An exposed phenylalanine on a β-strand, flanked by helices rich in polar and charged side chains, marks the binding site on ribosome-binding factor A from an unclassified Candidatus Dependentiae bacterium. The binder is a nanobody (VHH), and both chains are numbered sequentially, without an antibody numbering scheme. All structures and changes in binding described here are computational predictions, not experimental observations.

Target sequence: MRSTVQDIKRRQKESLLYREISKLFLEVALDNPGFQSLFINKVVLSPDKGLCTVYFYSPKGIDFFKTQLEALKLFKPSLRKALSQTINSRRVPQIVFAFDSQLEKQEHIEQLLDQIKQEND

Starting nanobody sequence: EVQLVESGGGLVQPGGSLRLSCAASGYTSDINIMGWYRQAPGKGREFVAAINLVGGTNYADSVKGRFTISRDNSKNTVYLQMNSLRAEDTAVYYCAAKDYYGSYYDYWGQGTQVTVSS

The two are predicted to dock like this:
Amino acid sequence: MRSTVQDIKRRQKESLLYREISKLFLEVALDNPGFQSLFINKVVLSPDKGLCTVYFYSPKGIDFFKTQLEALKLFKPSLRKALSQTINSRRVPQIVFAFDSQLEKQEHIEQLLDQIKQEND
Amino acid sequence: EVQLVESGGGLVQPGGSLRLSCAASGYTSDINIMGWYRQAPGKGREFVAAINLVGGTNYADSVKGRFTISRDNSKNTVYLQMNSLRAEDTAVYYCAAKDYYGSYYDYWGQGTQVTVSS
């Protein structure tokens, strides 16, 4: 399927935000042991580009992510400051942290897809 | 269209080491995460380790401290250094990759066998 021009521009901005947020998070994780078990899986930008949702994963699951959420909120102001210096400073979106539960379920989904491919071959 | 090819598997004694490689080819510019899963006989596929494009890593608790994931972006290659190997590490190891648009690993290699046995 072909993406619209606006979809392509949003995805390009998501890719930039993913790279910059991941770099900054990695630096902060050096001083925050709990963050070292967290992993940014993807970044999703709202259609109006005003909201950026940062999706985390951890093999320790969502309950562990929740234990880190207050510390993550403290990271948010420094993250927004650093992003304003890297991208358009007037256009830094609001940042929300969330857990990506879909990646935890992938083992089951992948087993089903492998079964279907084998049966169709 | 991304192809992943694993190498480096083999037979090793308990306490030994192996290094797995996964070379990615095709349309790799959108790949943001590469990782390793493994599947032991009679068990489901399980997460081992992952690395993102800026060097952030994540490990399953069962391998933390023994396994190290790394990547060479110039070669689109990910490595898994496996030290202090145990019998329970015996499995087929699969390389996986995802792009930054989705939540799933969409690309998988064929797997490489690692056997830890006396």

In the starting complex, the binder's Ile33, Ala50, Asn52 and Asn58 surround that phenylalanine, target Phe39. Binder Asn32 and Lys98 hydrogen-bond to the backbone of target Asn41, while CDR3 residues Tyr104 and Tyr105 lie against the helix carrying target Gln102, Leu103 and Gln106. Each variant is made from and compared with the working design, the best-ranked sequence so far.

With A50P in CDR2 and G102R in CDR3, predicted affinity increases. Pro50 rests against target Phe39 as alanine did, and Arg102 only grazes target Asn41 and Lys42. Binder Asn58 replaces Lys64 as a hydrogen-bond partner of target Ser37, and binder Tyr100 gains a bond to the backbone of target Arg11. Reduced backbone flexibility may help, but neither edit is tested alone. Both are carried forward.

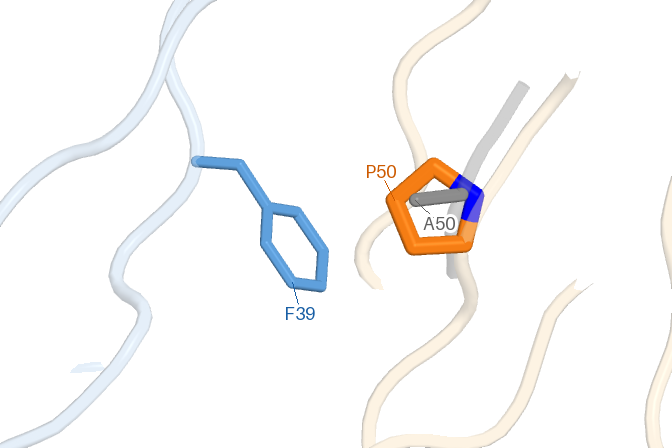
A50P beside target Phe39, with the old side chain gray, the new one orange and target residues blue. Each close-up shows one of several predicted models, with close polar atoms joined by dashes; the description keeps to bonds found in a majority of the models.

The variant with P50I and Y104H ranks far worse. Ile50 keeps target Phe39 and reaches Tyr57, but His104 retains only Gln106 of the two target glutamines that tyrosine covered. The smaller ring may cover this helix less well, or isoleucine may disturb the fit around Phe39.

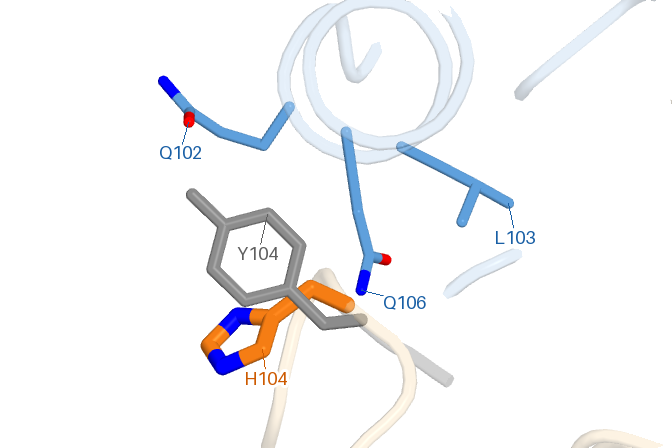
Y104H with target Gln102, Leu103 and Gln106.

Pairing I33L in CDR1 with Y105F sharply decreases predicted affinity. Leu33 still meets target Phe39 and Asn41, and Phe105 preserves both the packing against target Leu103 and the backbone hydrogen bond to Gln106. The contacts do not explain why such conservative edits cost so much.

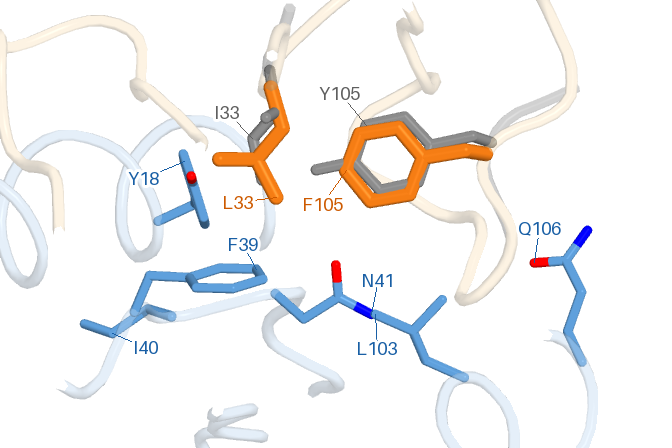
I33L and Y105F with target Phe39, Asn41, Leu103 and Gln106.

K98L, R102G and Y105W together rank far worse, and the nanobody has no reliable placement on the target. Leucine cannot reproduce the side-chain hydrogen bond from Lys98 to the backbone of target Asn41, and tryptophan may be too bulky for the place of Tyr105 beside target Leu103.

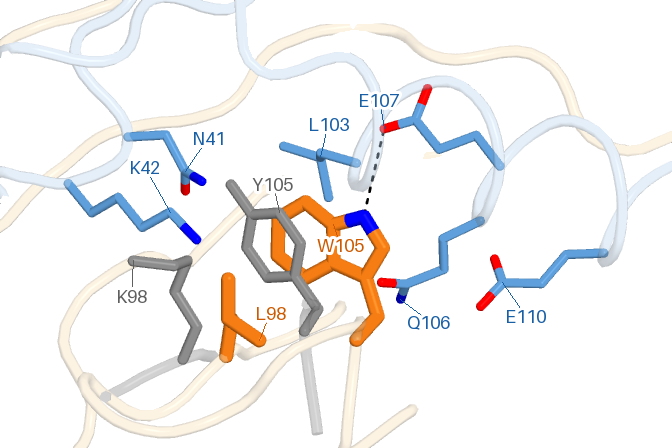
Y105W and K98L near target Asn41, Leu103 and Gln106.

For S103E with Y105W, predicted affinity decreases greatly, and the binding geometry is uncertain. In the working design, Ser103 hydrogen-bonds to target Lys42 and Asp100 and, through its backbone, to Asn41. A longer, negatively charged glutamate could crowd this junction and repel the aspartate.

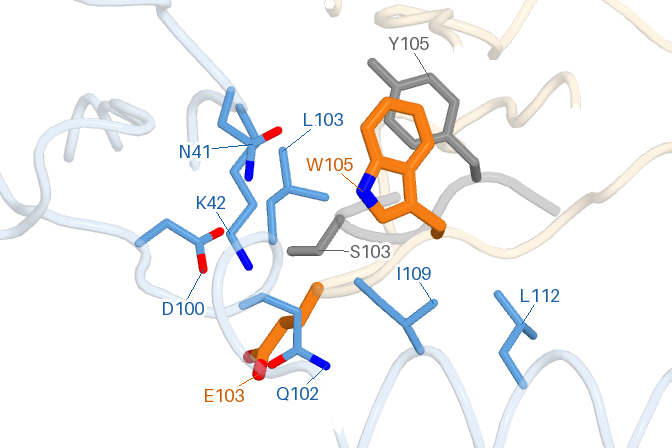
S103E and Y105W near target Asn41, Lys42, Asp100 and Leu103.

A variant carrying T57S, Y101M and R102M ranks far worse. Ser57 in CDR2 loses threonine's faint contact with target Gln36 and Phe39. Met101 lies against target Arg11, which tyrosine only brushed, and Met102 stays as peripheral as arginine. These small shifts leave the size of the loss unexplained.

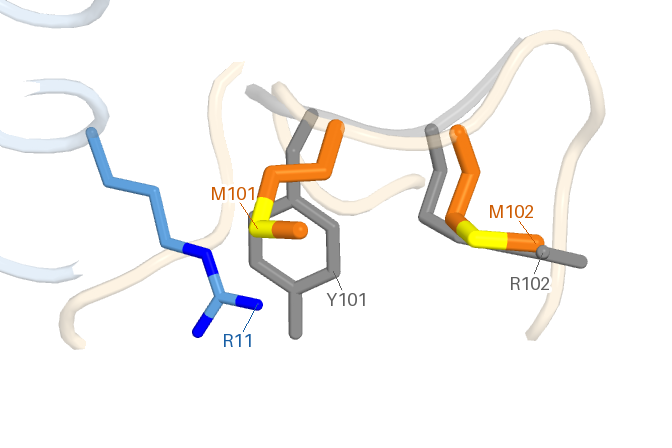
Y101M and R102M with target Arg11.

Combining L53H, Y100R and S103R brings a large decrease in predicted affinity, with no dependable bound structure. Beforehand, Leu53 in CDR2 contacts target Arg19, Tyr100 meets target Arg11 and Ser15, and Ser103 bonds to target Lys42. Adding arginines near these basic residues plausibly causes repulsion as well as crowding.

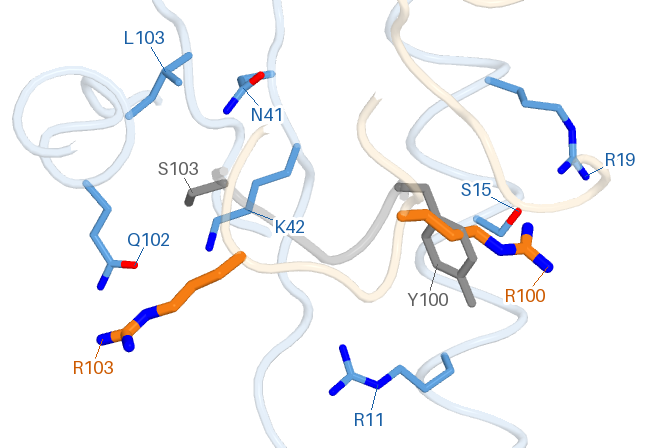
S103R and Y100R overlaid on the working design's pose, near target Arg11, Ser15 and Lys42.

The K98R and Y105Q variant ranks far worse, and its contacts cannot be assigned with confidence. Arginine keeps the charge of Lys98 but may not match its bonding geometry at target Asn41. Glutamine removes the aromatic ring that lay against target Leu103.

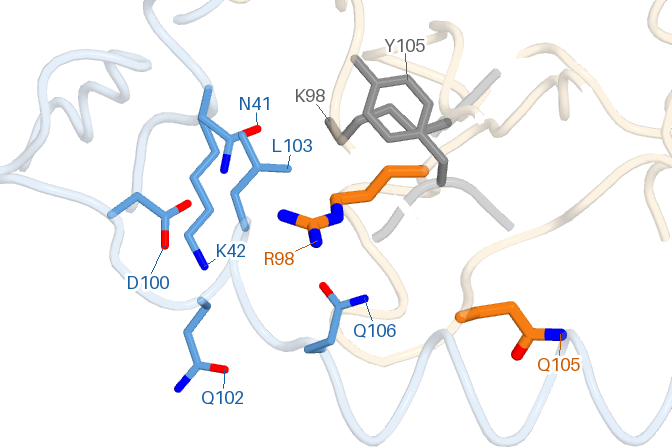
K98R and Y105Q near target Asn41, Leu103 and Gln106.

When Y100L and Y101W are made in CDR3, the variant ranks better. Leu100 gives up the hydrogen bond to the backbone of target Arg11 but extends its packing from Ser15 to Glu14 and Tyr18. Trp101 settles against Arg11, as suits a broad aromatic ring beside a cation. Wider coverage of this target helix probably underlies the gain, and both edits enter the working design.

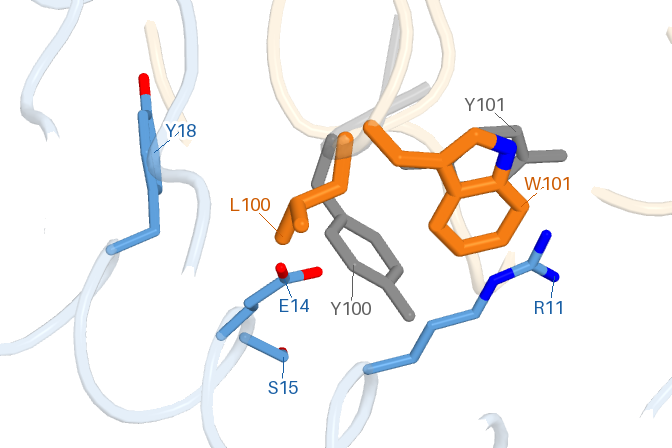
Y100L and Y101W with target Arg11, Glu14, Ser15 and Tyr18.

Y104H with Y105R strongly decreases predicted affinity and leaves the complex poorly defined. In the working design, Tyr104 covers target Gln102 and Gln106, hydrogen-bonding to the former, and Tyr105 covers target Leu103. A smaller ring and a flexible, charged chain seem poor substitutes for this aromatic pair.

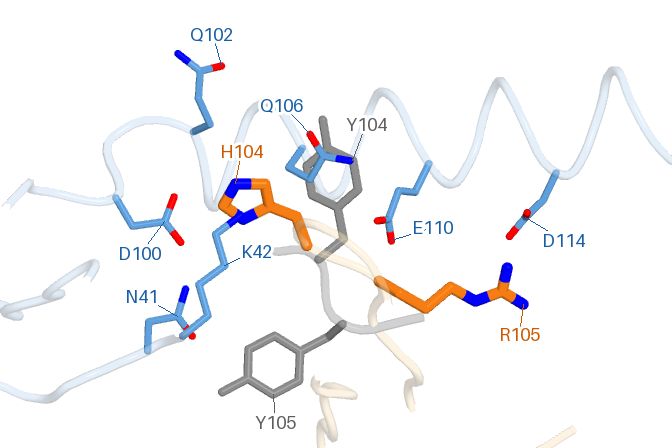
Y104H and Y105R near target Asp100, Gln102 and Gln106.

With N52D, G56A and Y104L, the nanobody ranks far worse and adopts no clear binding mode. Aspartate brings a charge where Asn52 sat against target Tyr18 and Phe39, and leucine cannot make the hydrogen bond from Tyr104 to target Gln102. Either could be costly, and the effect of alanine at the previously marginal position 56 cannot be separated from theirs.

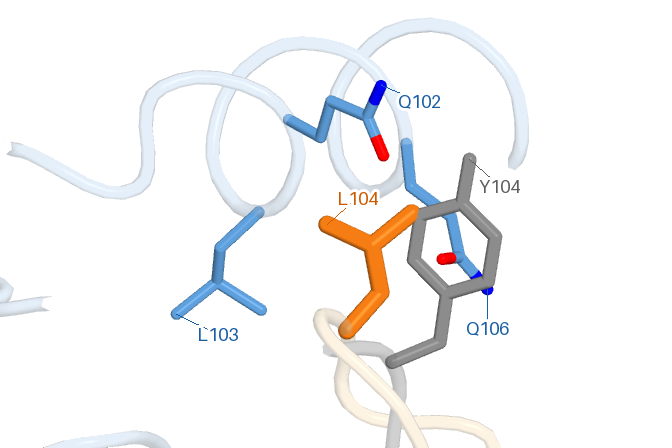
Y104L with target Gln102, Leu103 and Gln106.

After K98R and S103N, predicted affinity decreases steeply, and no trustworthy interface emerges. Both original residues hydrogen-bond to target Asn41. Their replacements are polar but larger, which suggests that this network depends on size and geometry as well as polarity.

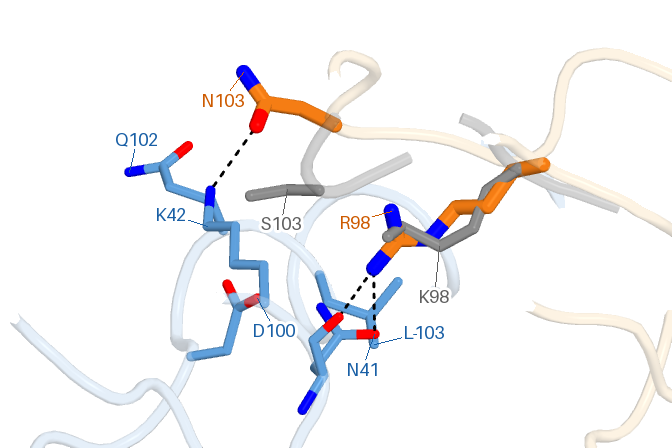
S103N and K98R near target Asn41, Lys42 and Asp100.

L53H combined with Y105Q ranks far worse, with the nanobody's position unresolved. The edits replace side chains that lay against target Arg19 and Leu103, respectively, with more polar ones, probably sacrificing nonpolar contact at both spots.

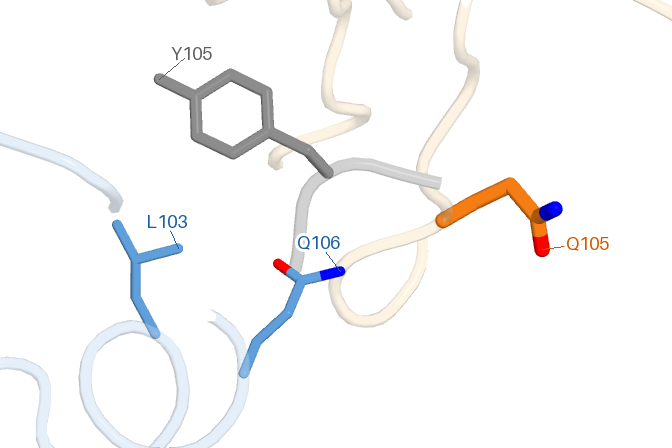
Y105Q overlaid on the working design's pose, beside target Leu103 and Gln106.

Introducing N32L, V54S and G56I greatly decreases predicted affinity, and the new contacts are uncertain. Leucine lacks the amide with which Asn32 in CDR1 bonds to the backbone of target Asn41. Serine offers target Ser22 and Lys23 less surface than Val54 did, while the branched isoleucine may strain the loop at Gly56.

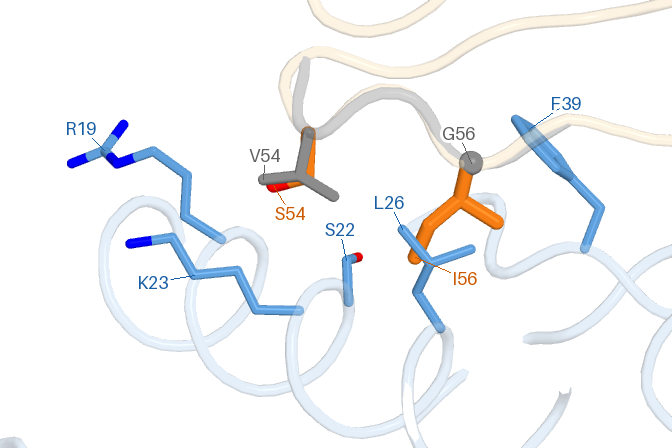
G56I and V54S overlaid on the working design's pose, near target Ser22, Lys23, Leu26 and Phe39.

The variant with G56L, L100Y and W101N ranks better. Where glycine hardly reached the target, Leu56 fills a hydrophobic patch formed by target Phe25, Leu26, Phe39 and Ile40. The restored Tyr100 keeps leucine's packing and hydrogen-bonds to target Glu14 and the backbone of Arg11, with a further backbone-to-backbone bond to Val43. Asn101 only skims target Arg11, so a large ring at position 101 appears dispensable in this setting.

Elsewhere, binder Asn52 gains hydrogen bonds to target Tyr18 and Ser22, while binder Asn32 and Arg45 lose theirs to target Asn41 and Asp114. Hydrophobic burial and the new bonds probably outweigh the losses, though no single edit can be credited. All three join the working design.

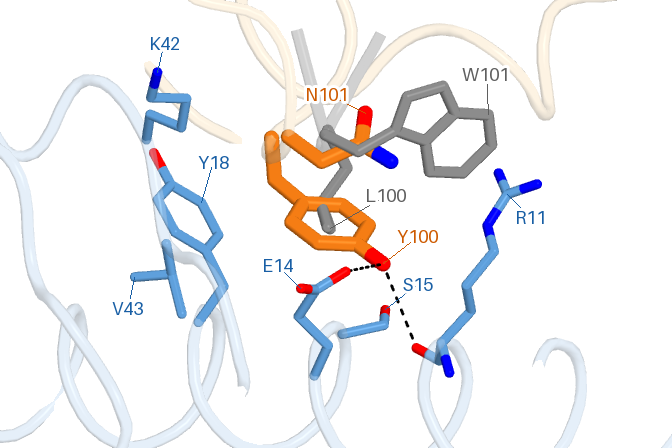
L100Y and W101N with target Arg11, Glu14, Tyr18 and Val43.

G55S and Y104D produce a large decrease in predicted affinity, without a settled binding orientation. Aspartate removes the ring that spanned target Gln102 and Gln106. Gly55 has only slight contact with target Leu26, so any cost of serine may lie in the shape of the CDR2 turn.

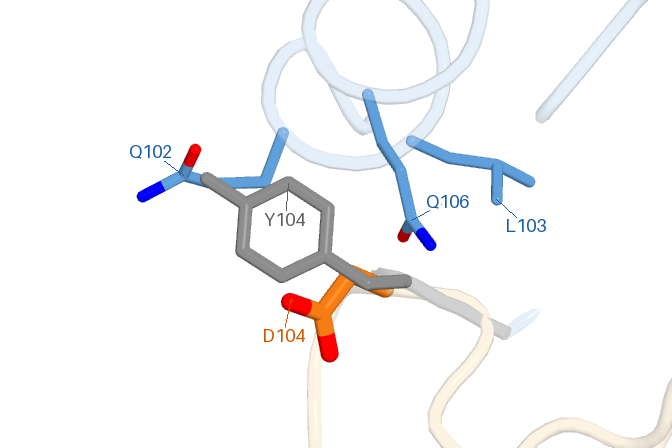
Y104D with target Gln102, Leu103 and Gln106.

A variant combining L56F, N101Y and R102P ranks far worse and cannot be placed reliably. Phenylalanine may overfill the patch that Leu56 occupies beside target Phe25 and Leu26. Asn101 and Arg102 contribute little direct contact, but proline could distort CDR3 next to Ser103.

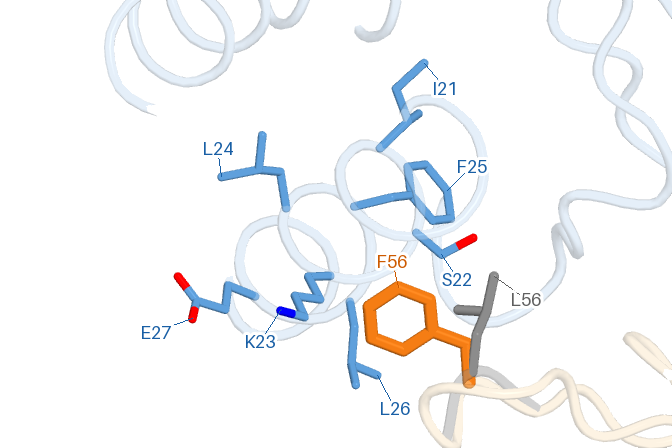
L56F overlaid on the working design's pose, near target Ser22, Phe25 and Leu26.

The best design overall carries A50P, G56L, Y101N and G102R relative to the start, with position 100 back at tyrosine. It ranks far better than the starting nanobody, and its interface is predicted with confidence.

Final nanobody sequence: EVQLVESGGGLVQPGGSLRLSCAASGYTSDINIMGWYRQAPGKGREFVAPINLVGLTNYADSVKGRFTISRDNSKNTVYLQMNSLRAEDTAVYYCAAKDYNRSYYDYWGQGTQVTVSS

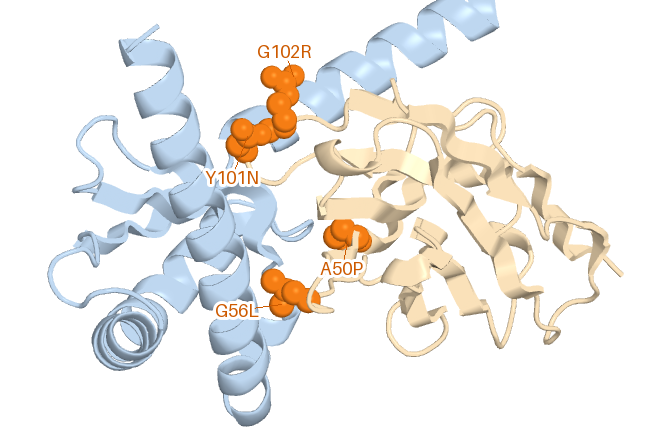
The final complex, with the target pale blue, the binder pale orange and side chains that differ from the start as orange spheres.

The predictions favor a binder that encloses target Phe39 with Ile33, Pro50, Asn52 and Asn58 and extends a leucine from position 56 into the adjoining hydrophobic patch. Along the target strand, they favor precisely sized hydrogen-bonding groups: Lys98 for target Asn41, and the small Ser103 for target Asn41, Lys42 and Asp100. Binder position 100 should cover target Glu14, Ser15 and Tyr18, which leucine or tyrosine can do, with tyrosine adding hydrogen bonds. Binder Tyr104 and Tyr105 suit the helix bearing target Gln102, Leu103 and Gln106, whereas position 101 varies among the better designs.

Edits to binder Lys98, Ser103, Tyr104 and Tyr105 are best avoided, even conservative ones, as is extra bulk or charge near the Asn41 network of the target. Every variant that alters one of these residues ranks far worse, although each also carries other edits, so their individual contributions remain an inference.